The target was a PqqD family protein from Thermoproteota, possibly a single domain of a longer chain. Its binding site was a largely helical surface with short loops and several aromatic side chains.

Target sequence: MSEECRKYVIRVGDKEIFLGPDVMRVLHEYLHRPMSLEELARRLGLETWEEAYEVVKKVPAWALWTPLTMWILRLKKEGCISESEAAEA

Starting nanobody (VHH): QVQLQESGGGLVQAGGSLRLSCAASGYTSSIISQAWYRQAPGKEREFVAAITEEGDPDYADSVKGRFTISRDNAKNTVYLQMNSLKPEDTAVYYCAAIYPDGQHLETYWGQGTQVTVSS

The two are predicted to dock like this:
Amino acid sequence: MSEECRKYVIRVGDKEIFLGPDVMRVLHEYLHRPMSLEELARRLGLETWEEAYEVVKKVPAWALWTPLTMWILRLKKEGCISESEAAEA
Amino acid sequence: QVQLQESGGGLVQAGGSLRLSCAASGYTSSIISQAWYRQAPGKEREFVAAITEEGDPDYADSVKGRFTISRDNAKNTVYLQMNSLKPEDTAVYYCAAIYPDGQHLETYWGQGTQVTVSS
Repeated sequence: MSEECRKYVIRVGDKEIFLGPDVMRVLHEYLHRPMSLEELARRLGLETWEEAYEVVKKVPAWALWTPLTMWILRLKKEGCISESEAAEA
Repeated sequence: QVQLQESGGGLVQAGGSLRLSCAASGYTSSIISQAWYRQAPGKEREFVAAITEEGDPDYADSVKGRFTISRDNAKNTVYLQMNSLKPEDTAVYYCAAIYPDGQHLETYWGQGTQVTVSS
């Protein structure tokens, strides 16, 4: 992962979470459909709801307020995901 | 339940400045993020700026360097300092907030405040 793309990594305790298509799809579901913080933690591979809430608070402002497709295009344009990863999203 | 009230709009000459405020009330937990959007007549509502609870800001390219978003953490009030205003900044400016309501996040919107920049 390039240094430019490390800005899309969230650190929670001793874990790192890259805000790629799979993670952002889960976060987008959380933002727009009923999902508990406990379920969000499970979907993100985290142990506690407190960890999931920490991830939500650390999502960059632009990512919170833009559609998922725009985020995926940004990651592709910056070279942080492959064309196949962008297409599967 | 969560209510957002914008203020600070008005008429200003090009090159001038305005400061918008967005006061939040009716919340029982932390507001995750607040944003400013704007909508000019006949156009879609567009993103202007946003800030998170932790103070991480972001801006649309068209306003970078001219607008500054800030937050008073104690009051859950967000400000938009608009400098070097241009006629193309003319729009209704809306405040928005992402707020947890039960087991999900909800987006709440204010009523809007008119900003008019004369040439």

All structures were computed, and each effect on binding reflects a prediction model's judgment of the interface, not a measurement. Numbering is sequential along each chain, and residues belong to the nanobody unless marked as the target's.

In the starting model, target Trp65 lay among Ser33, Ala35, Tyr37, Phe47, Ala50, Ala96, Ile98 and Thr107, a pocket built from the framework and all three binding loops (CDRs). CDR3 also reached the target stretch from Tyr30 to Ser36. Each mutant was made from and compared with the reference, the best design up to that point, initially the starting nanobody.

## Mutant 1

Ser33→Arg, in CDR1, was predicted to diminish binding sharply. Serine had rested against target Trp65 and hydrogen-bonded to it, whereas the mutant could not be placed reliably on the target. The long, charged arginine probably did not fit beside the indole ring.

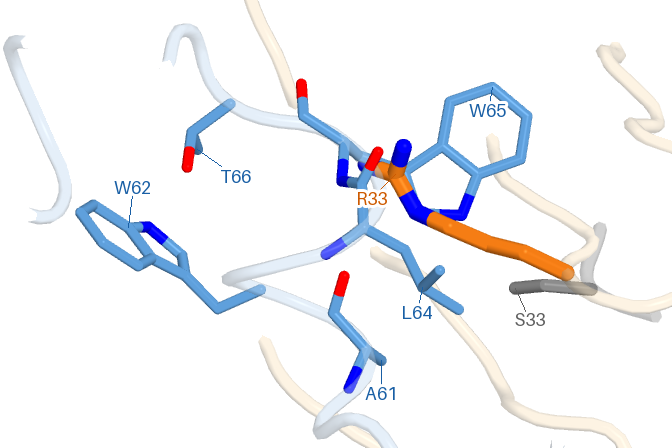
Ser33→Arg is overlaid on the reference pose near target Leu64 and Trp65, with the old side chain gray, the new one orange and target residues blue. Only one of the repeated predictions is pictured each time, with dashes for its possible hydrogen bonds; a bond that most other predictions lack is treated as absent in the text.

## Mutant 2

Ala50→Val/Glu54→Trp/Leu105→Arg greatly diminished predicted binding. In CDR2, Ala50 had lined the pocket for target Trp65 and Glu54 had grazed target Lys57 and Lys58, while Leu105 in CDR3 had lain against target Tyr30 and Leu31. No dependable complex emerged. Crowding of the pocket or a charge on a nonpolar patch could have been responsible, but the mutations were not tested separately.

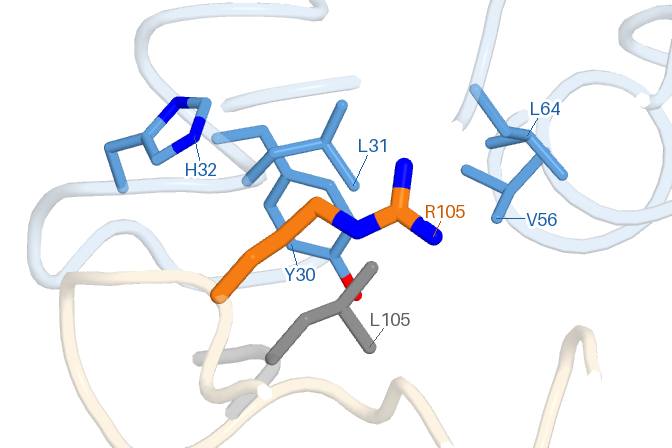
Leu105→Arg is overlaid on the reference pose beside target Tyr30 and Leu31.

## Mutant 3

With Ile32→Leu/Ser33→Arg/Asp58→Lys, modelled binding was severely diminished. Ile32 in CDR1 had contacted target Tyr53 and Val56, Ser33 target Trp65, and Asp58 in CDR2 target Trp62; the mutant had no convincing binding mode. Arg33 alone had been enough for such a loss, so this said little about the other mutations.

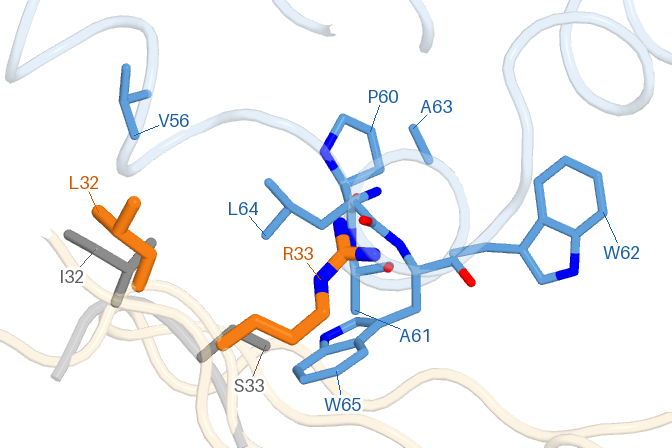
Ile32→Leu/Ser33→Arg is overlaid on the reference pose near target Val56, Leu64 and Trp65.

## Mutant 4

Gln103→Gly, in CDR3, left predicted binding about the same and was not kept. Glutamine had made a backbone-to-backbone hydrogen bond with target Met35 and leaned on target Ser36, while glycine only skimmed this region. Those contacts apparently contributed little in this version of the loop.

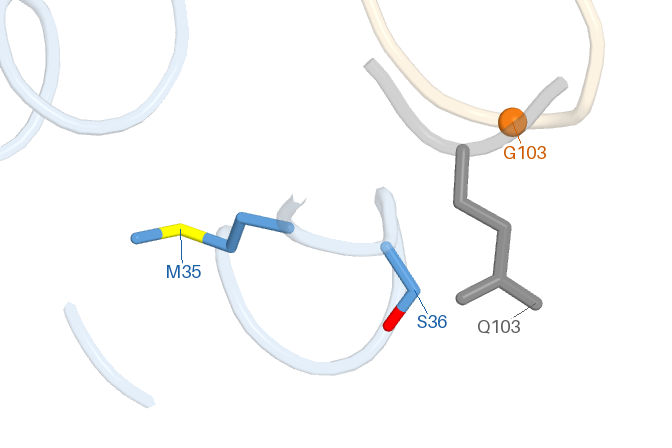
Gln103→Gly is shown beside target Met35 and Ser36.

## Mutant 5

Ile98→Lys, in CDR3, was predicted to boost binding, and the mutant became the reference. Lysine retained isoleucine's contact with target Trp65 and also reached target Leu64, although Asp56 lost its hydrogen bond to the backbone of target Ala61. Lysine carries its charge at the end of a flexible hydrocarbon chain, which may have followed this nonpolar surface better than branched isoleucine did.

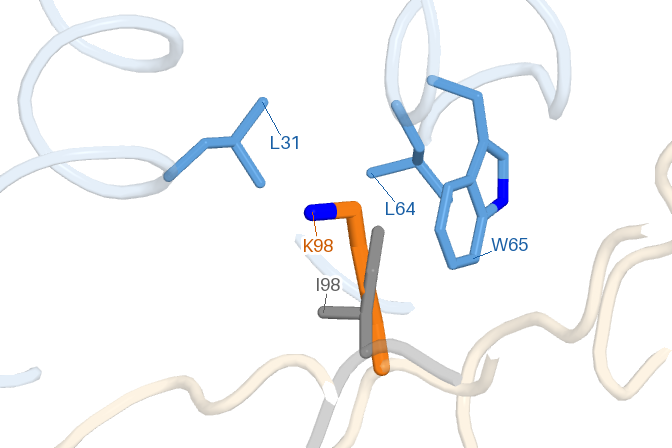
Ile98→Lys appears with target Leu31, Leu64 and Trp65.

## Mutant 6

Predicted binding was essentially unchanged by Ser33→Thr, so serine stayed. Threonine preserved the packing and hydrogen bond with target Trp65 and added contact with target Leu64. Meanwhile, Ala50 met target Ala61, and Lys98 traded target Leu64 for Leu31. A small side chain bearing a hydroxyl seemed to serve here with or without the extra methyl group.

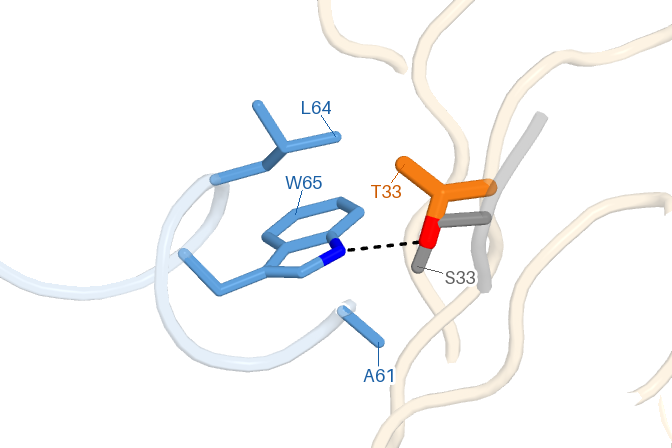
Ser33→Thr is drawn with target Ala61, Leu64 and Trp65.

## Mutant 7

Lys98→Val/His104→Leu/Leu105→Val was predicted to diminish binding drastically. These CDR3 residues had respectively touched target Leu64 and Trp65, target Pro34, and target Tyr30 and Leu31. The mutant's position on the target was uncertain. The shorter valines may have failed to reach their partners, though no single mutation could be blamed.

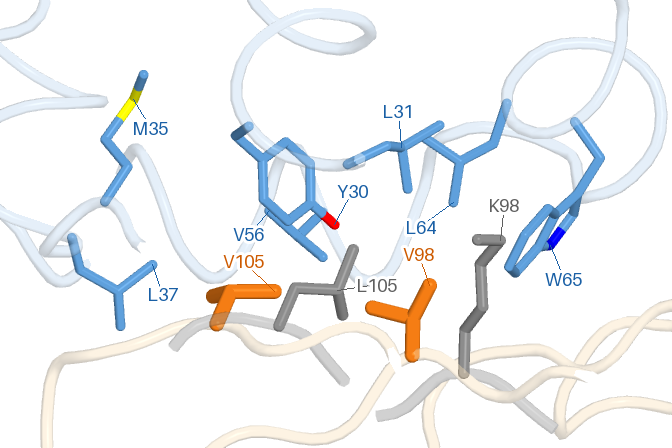
Lys98→Val/Leu105→Val is shown near target Tyr30, Leu31, Leu64 and Trp65.

## Mutant 8

Lys98→Phe strongly diminished computed binding. Lysine's contacts with target Leu64 and Trp65 gave way to a complex that could not be modelled with confidence. Since both isoleucine and lysine had been accommodated, the likely problem was the width and rigidity of the ring. Hydrophobic neighbours do not guarantee room for an aromatic side chain.

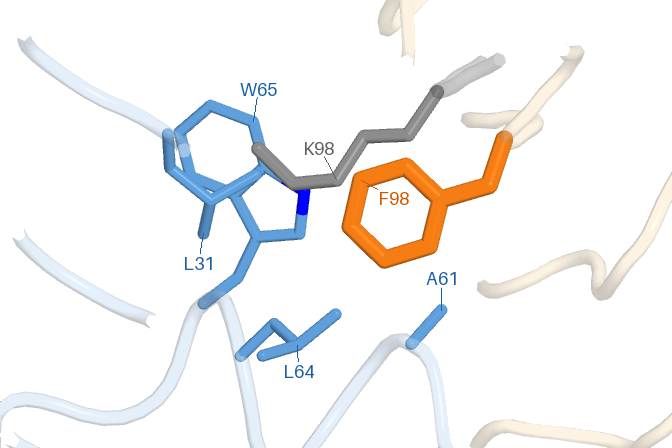
Lys98→Phe appears beside target Leu31, Leu64 and Trp65.

## Mutant 9

Ile32→Trp was expected to diminish binding by a wide margin. In the current reference, isoleucine lay against target Lys57; with tryptophan, no trustworthy arrangement was found. The indole was perhaps too large for the space between CDR1 and the target helix.

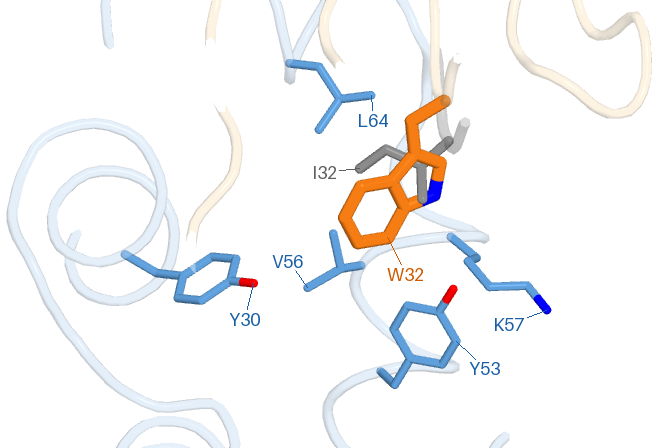
Ile32→Trp is shown with target Tyr53, Val56 and Lys57.

## Mutant 10

After Ser33→Asp, predicted binding was greatly diminished. The model no longer settled on a complex, leaving no clear replacement for serine's packing and hydrogen bond with target Trp65. Aspartate is fairly small, but burying a carboxylate strips it of water at a high cost. Together with arginine and threonine, it suggested that this position needed to be both compact and neutral.

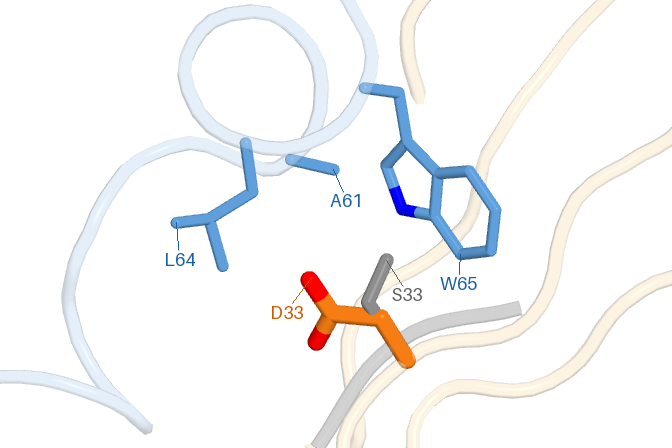
Ser33→Asp is drawn near target Ala61, Leu64 and Trp65.

## Mutant 11

Glu53→Trp, in CDR2, was predicted to diminish binding. Both side chains only brushed target Lys57, so the contacts did not explain the decline. Losing a negative charge near that lysine, or exposing a large ring to solvent, may have contributed.

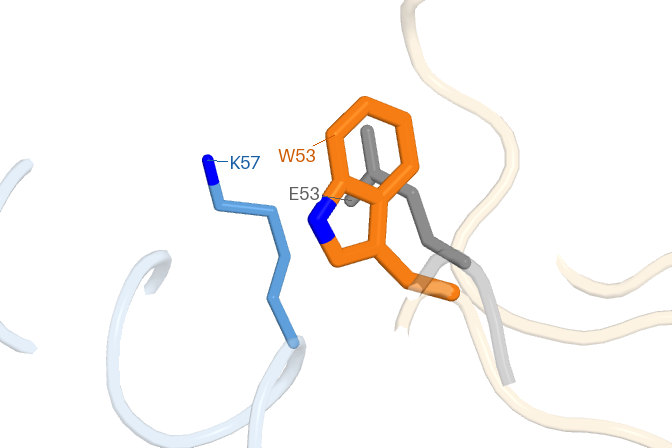
Glu53→Trp is shown with target Lys57.

## Mutant 12

Gln34→Thr/Glu53→Asp/His104→Tyr boosted predicted binding, and all three mutations joined Lys98 in the reference. Position 34 in CDR1 remained marginal to target Trp65, and Asp53 lacked even glutamate's light touch on target Lys57. Tyr104 kept histidine's contact with target Pro34 and extended to target Met35, while Gln103 gained a backbone-to-backbone hydrogen bond with target Leu37. The larger ring was a plausible contributor, but its effect was not isolated.

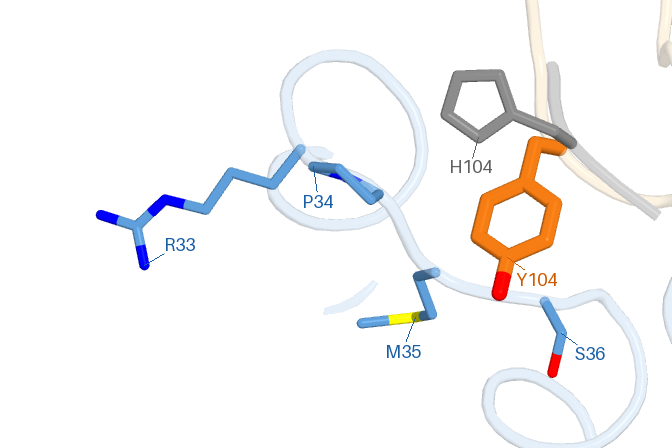
His104→Tyr appears with target Pro34, Met35 and Ser36.

## Mutant 13

Modelled binding was steeply diminished by Ala50→Ser. Alanine had sat against target Trp65, and the serine mutant yielded no reliable complex. Serine adds only a hydroxyl, but in a snug nonpolar pocket that group may have lacked either room or a hydrogen-bond partner.

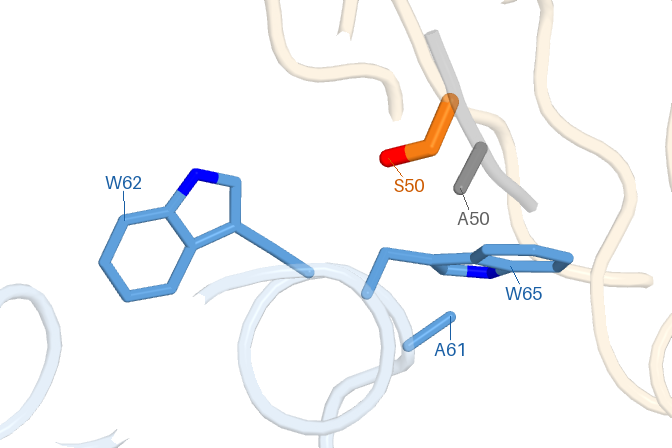
Ala50→Ser is shown beside target Ala61, Trp62 and Trp65.

## Mutant 14

Ala97→Met, in CDR3, made no appreciable difference to predicted binding and was not carried forward. Either residue made only glancing contact with target Trp65, suggesting that the side chain pointed away from the pocket. Ile32 gained packing against target Tyr53, Val56 and Lys57 without evident benefit.

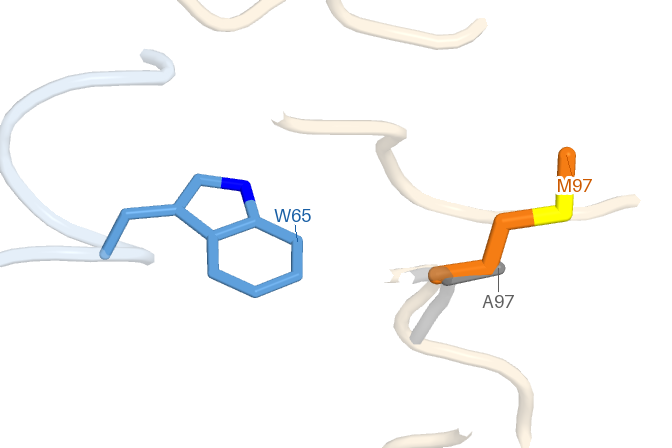
Ala97→Met is drawn with target Trp65.

## Mutant 15

Ser30→Leu/Thr52→Lys/Gln103→Asn was predicted to diminish binding heavily. Position 30 in CDR1 stayed at the fringe of target Tyr53. In CDR2, Thr52 had rested on target Ala61, whereas lysine packed more widely and hydrogen-bonded to the backbone of target Val56, Lys57 and Val59. Asn103 paired with the backbone of target Met35, replacing glutamine's backbone bond and packing with target Leu37.

Elsewhere, Ile32 gained contact with target Tyr53, but Phe47 lost target Trp62 and Tyr104 lost target Met35. The losses may have outweighed lysine's new bonds, although the cause could not be assigned to one mutation.

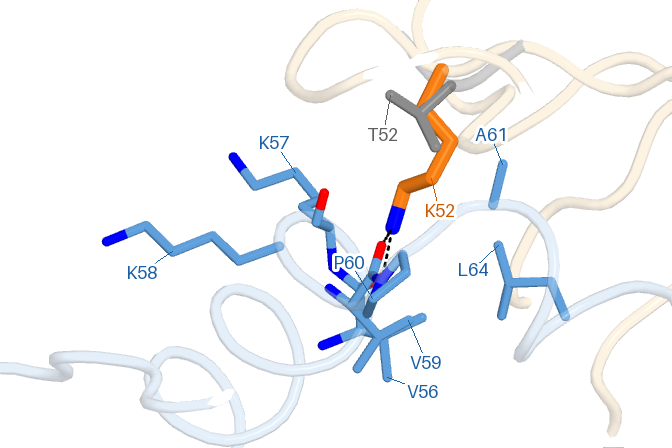
Thr52→Lys appears with target Val56, Lys57, Val59 and Ala61.

## Mutant 16

With Glu54→Asp, computed binding held about steady, and the reference was retained. Glutamate had lightly touched target Lys57 and Lys58, and aspartate grazed only the former. Shortening a peripheral side chain while preserving its charge seemed to matter little.

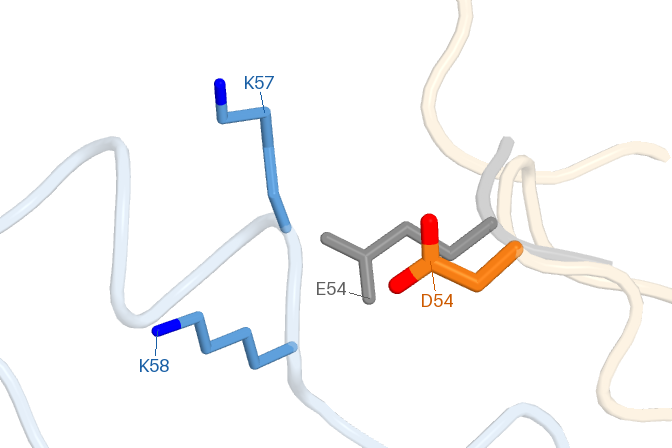
Glu54→Asp is shown near target Lys57 and Lys58.

## Mutant 17

Ile32→Thr sharply diminished predicted binding. In this reference, isoleucine only skirted target Tyr53, Val56, Lys57 and Leu64, and threonine remained loosely near target Tyr53 and Lys57. Such faint contacts did not account for so large an effect. Considering tryptophan as well, the position may have favored a medium-sized nonpolar side chain.

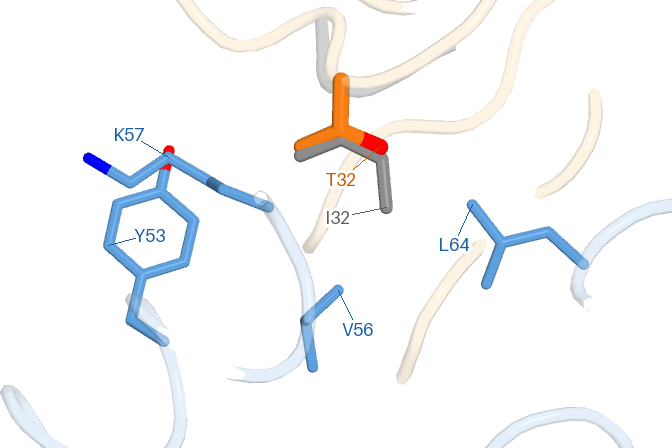
Ile32→Thr is drawn with target Tyr53, Val56, Lys57 and Leu64.

## Mutant 18

Pro100→Phe, in CDR3, was predicted to boost binding greatly and entered the reference. Proline had contacted target Tyr53, whereas phenylalanine nestled among target Tyr30, Leu37, Tyr53 and Val56. Gln103 gained hydrogen bonds from its backbone to target Tyr30 and to the backbone of target Leu37 and Glu38, while Leu105 lost contact with target Leu31. The ring probably filled a hydrophobic hollow, and removing proline's backbone constraint may also have helped the loop settle.

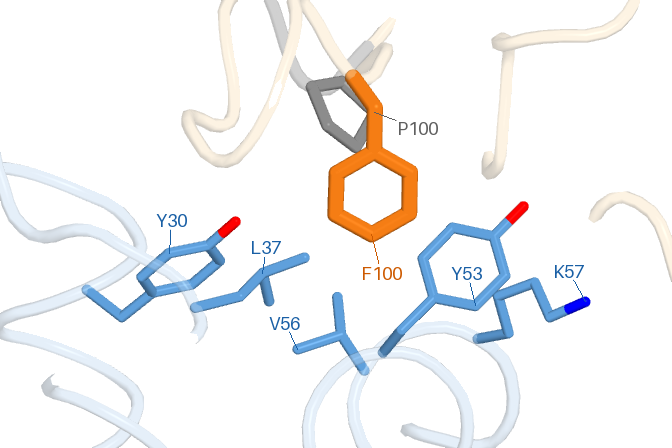
Pro100→Phe is shown with target Tyr30, Leu37, Tyr53 and Val56.

## Mutant 19

Ile32→Asn/Ala96→Val/Gln103→Ile severely diminished expected binding. Ile32 had touched target Leu64, and Ala96 in CDR3 had bordered target Trp65. Gln103 had lain against target Ser36, Leu37 and Trp49 within a network of hydrogen bonds. The mutant gave no credible complex. Added polarity at 32, crowding at 96 and loss of the amide at 103 were all possible causes.

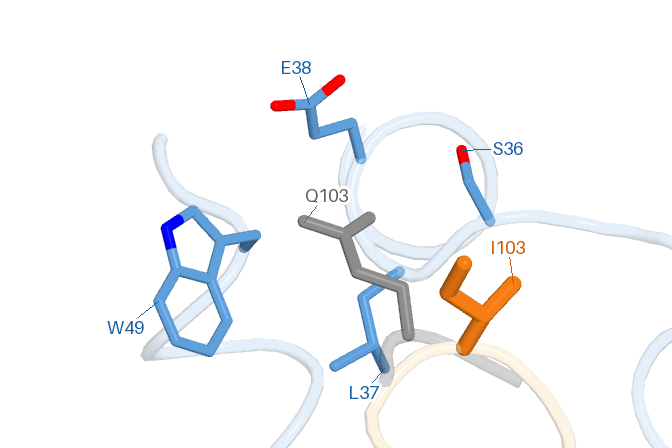
Gln103→Ile appears beside target Ser36, Leu37, Glu38 and Trp49.

## What the predictions favored

The best design was mutant 18, which carried Gln34→Thr/Glu53→Asp/Ile98→Lys/Pro100→Phe/His104→Tyr and was predicted to bind far better than the starting nanobody.

Final sequence: QVQLQESGGGLVQAGGSLRLSCAASGYTSSIISTAWYRQAPGKEREFVAAITDEGDPDYADSVKGRFTISRDNAKNTVYLQMNSLKPEDTAVYYCAAKYFDGQYLETYWGQGTQVTVSS

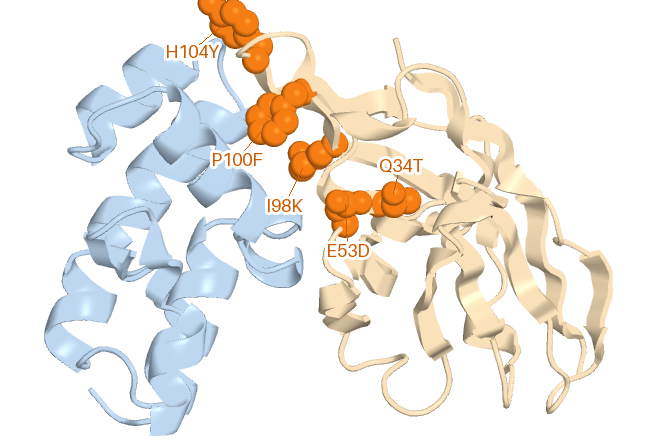
The final complex is shown with the target pale blue, the nanobody pale orange and side chains that differ from the start as orange spheres.

The predictions favored a close-fitting pocket around target Trp65. Tyr37 and Phe47 supplied aromatic walls, alongside small residues at 35, 50, 96 and 107. Position 33 suited serine or threonine, each able to hydrogen-bond to that tryptophan, and position 50 suited alanine. At 98, slender, flexible lysine did best among the residues tried. Nearby, Asp58 lay against target Trp62 and formed a salt bridge with target Arg74 in the final model, though it was never varied alone.

They also favored a CDR3 that covered the neighbouring surface, above all with phenylalanine at 100 against target Tyr30, Leu37, Tyr53 and Val56. Gln103, Tyr104 and Leu105 added hydrogen bonds and packing along the target from Tyr30 to Glu38. Their individual importance was less certain, and glycine had been tolerated at 103 in the starting design.

The changes to avoid were a charge of either sign at 33, a hydroxyl at 50, an aromatic ring at 98, tryptophan at 53, and a much bulkier or more polar replacement for Ile32. Overall, the modelled target preferred a binder that left room for its tryptophan and brought an aromatic ring to the hydrophobic patch between its tyrosines.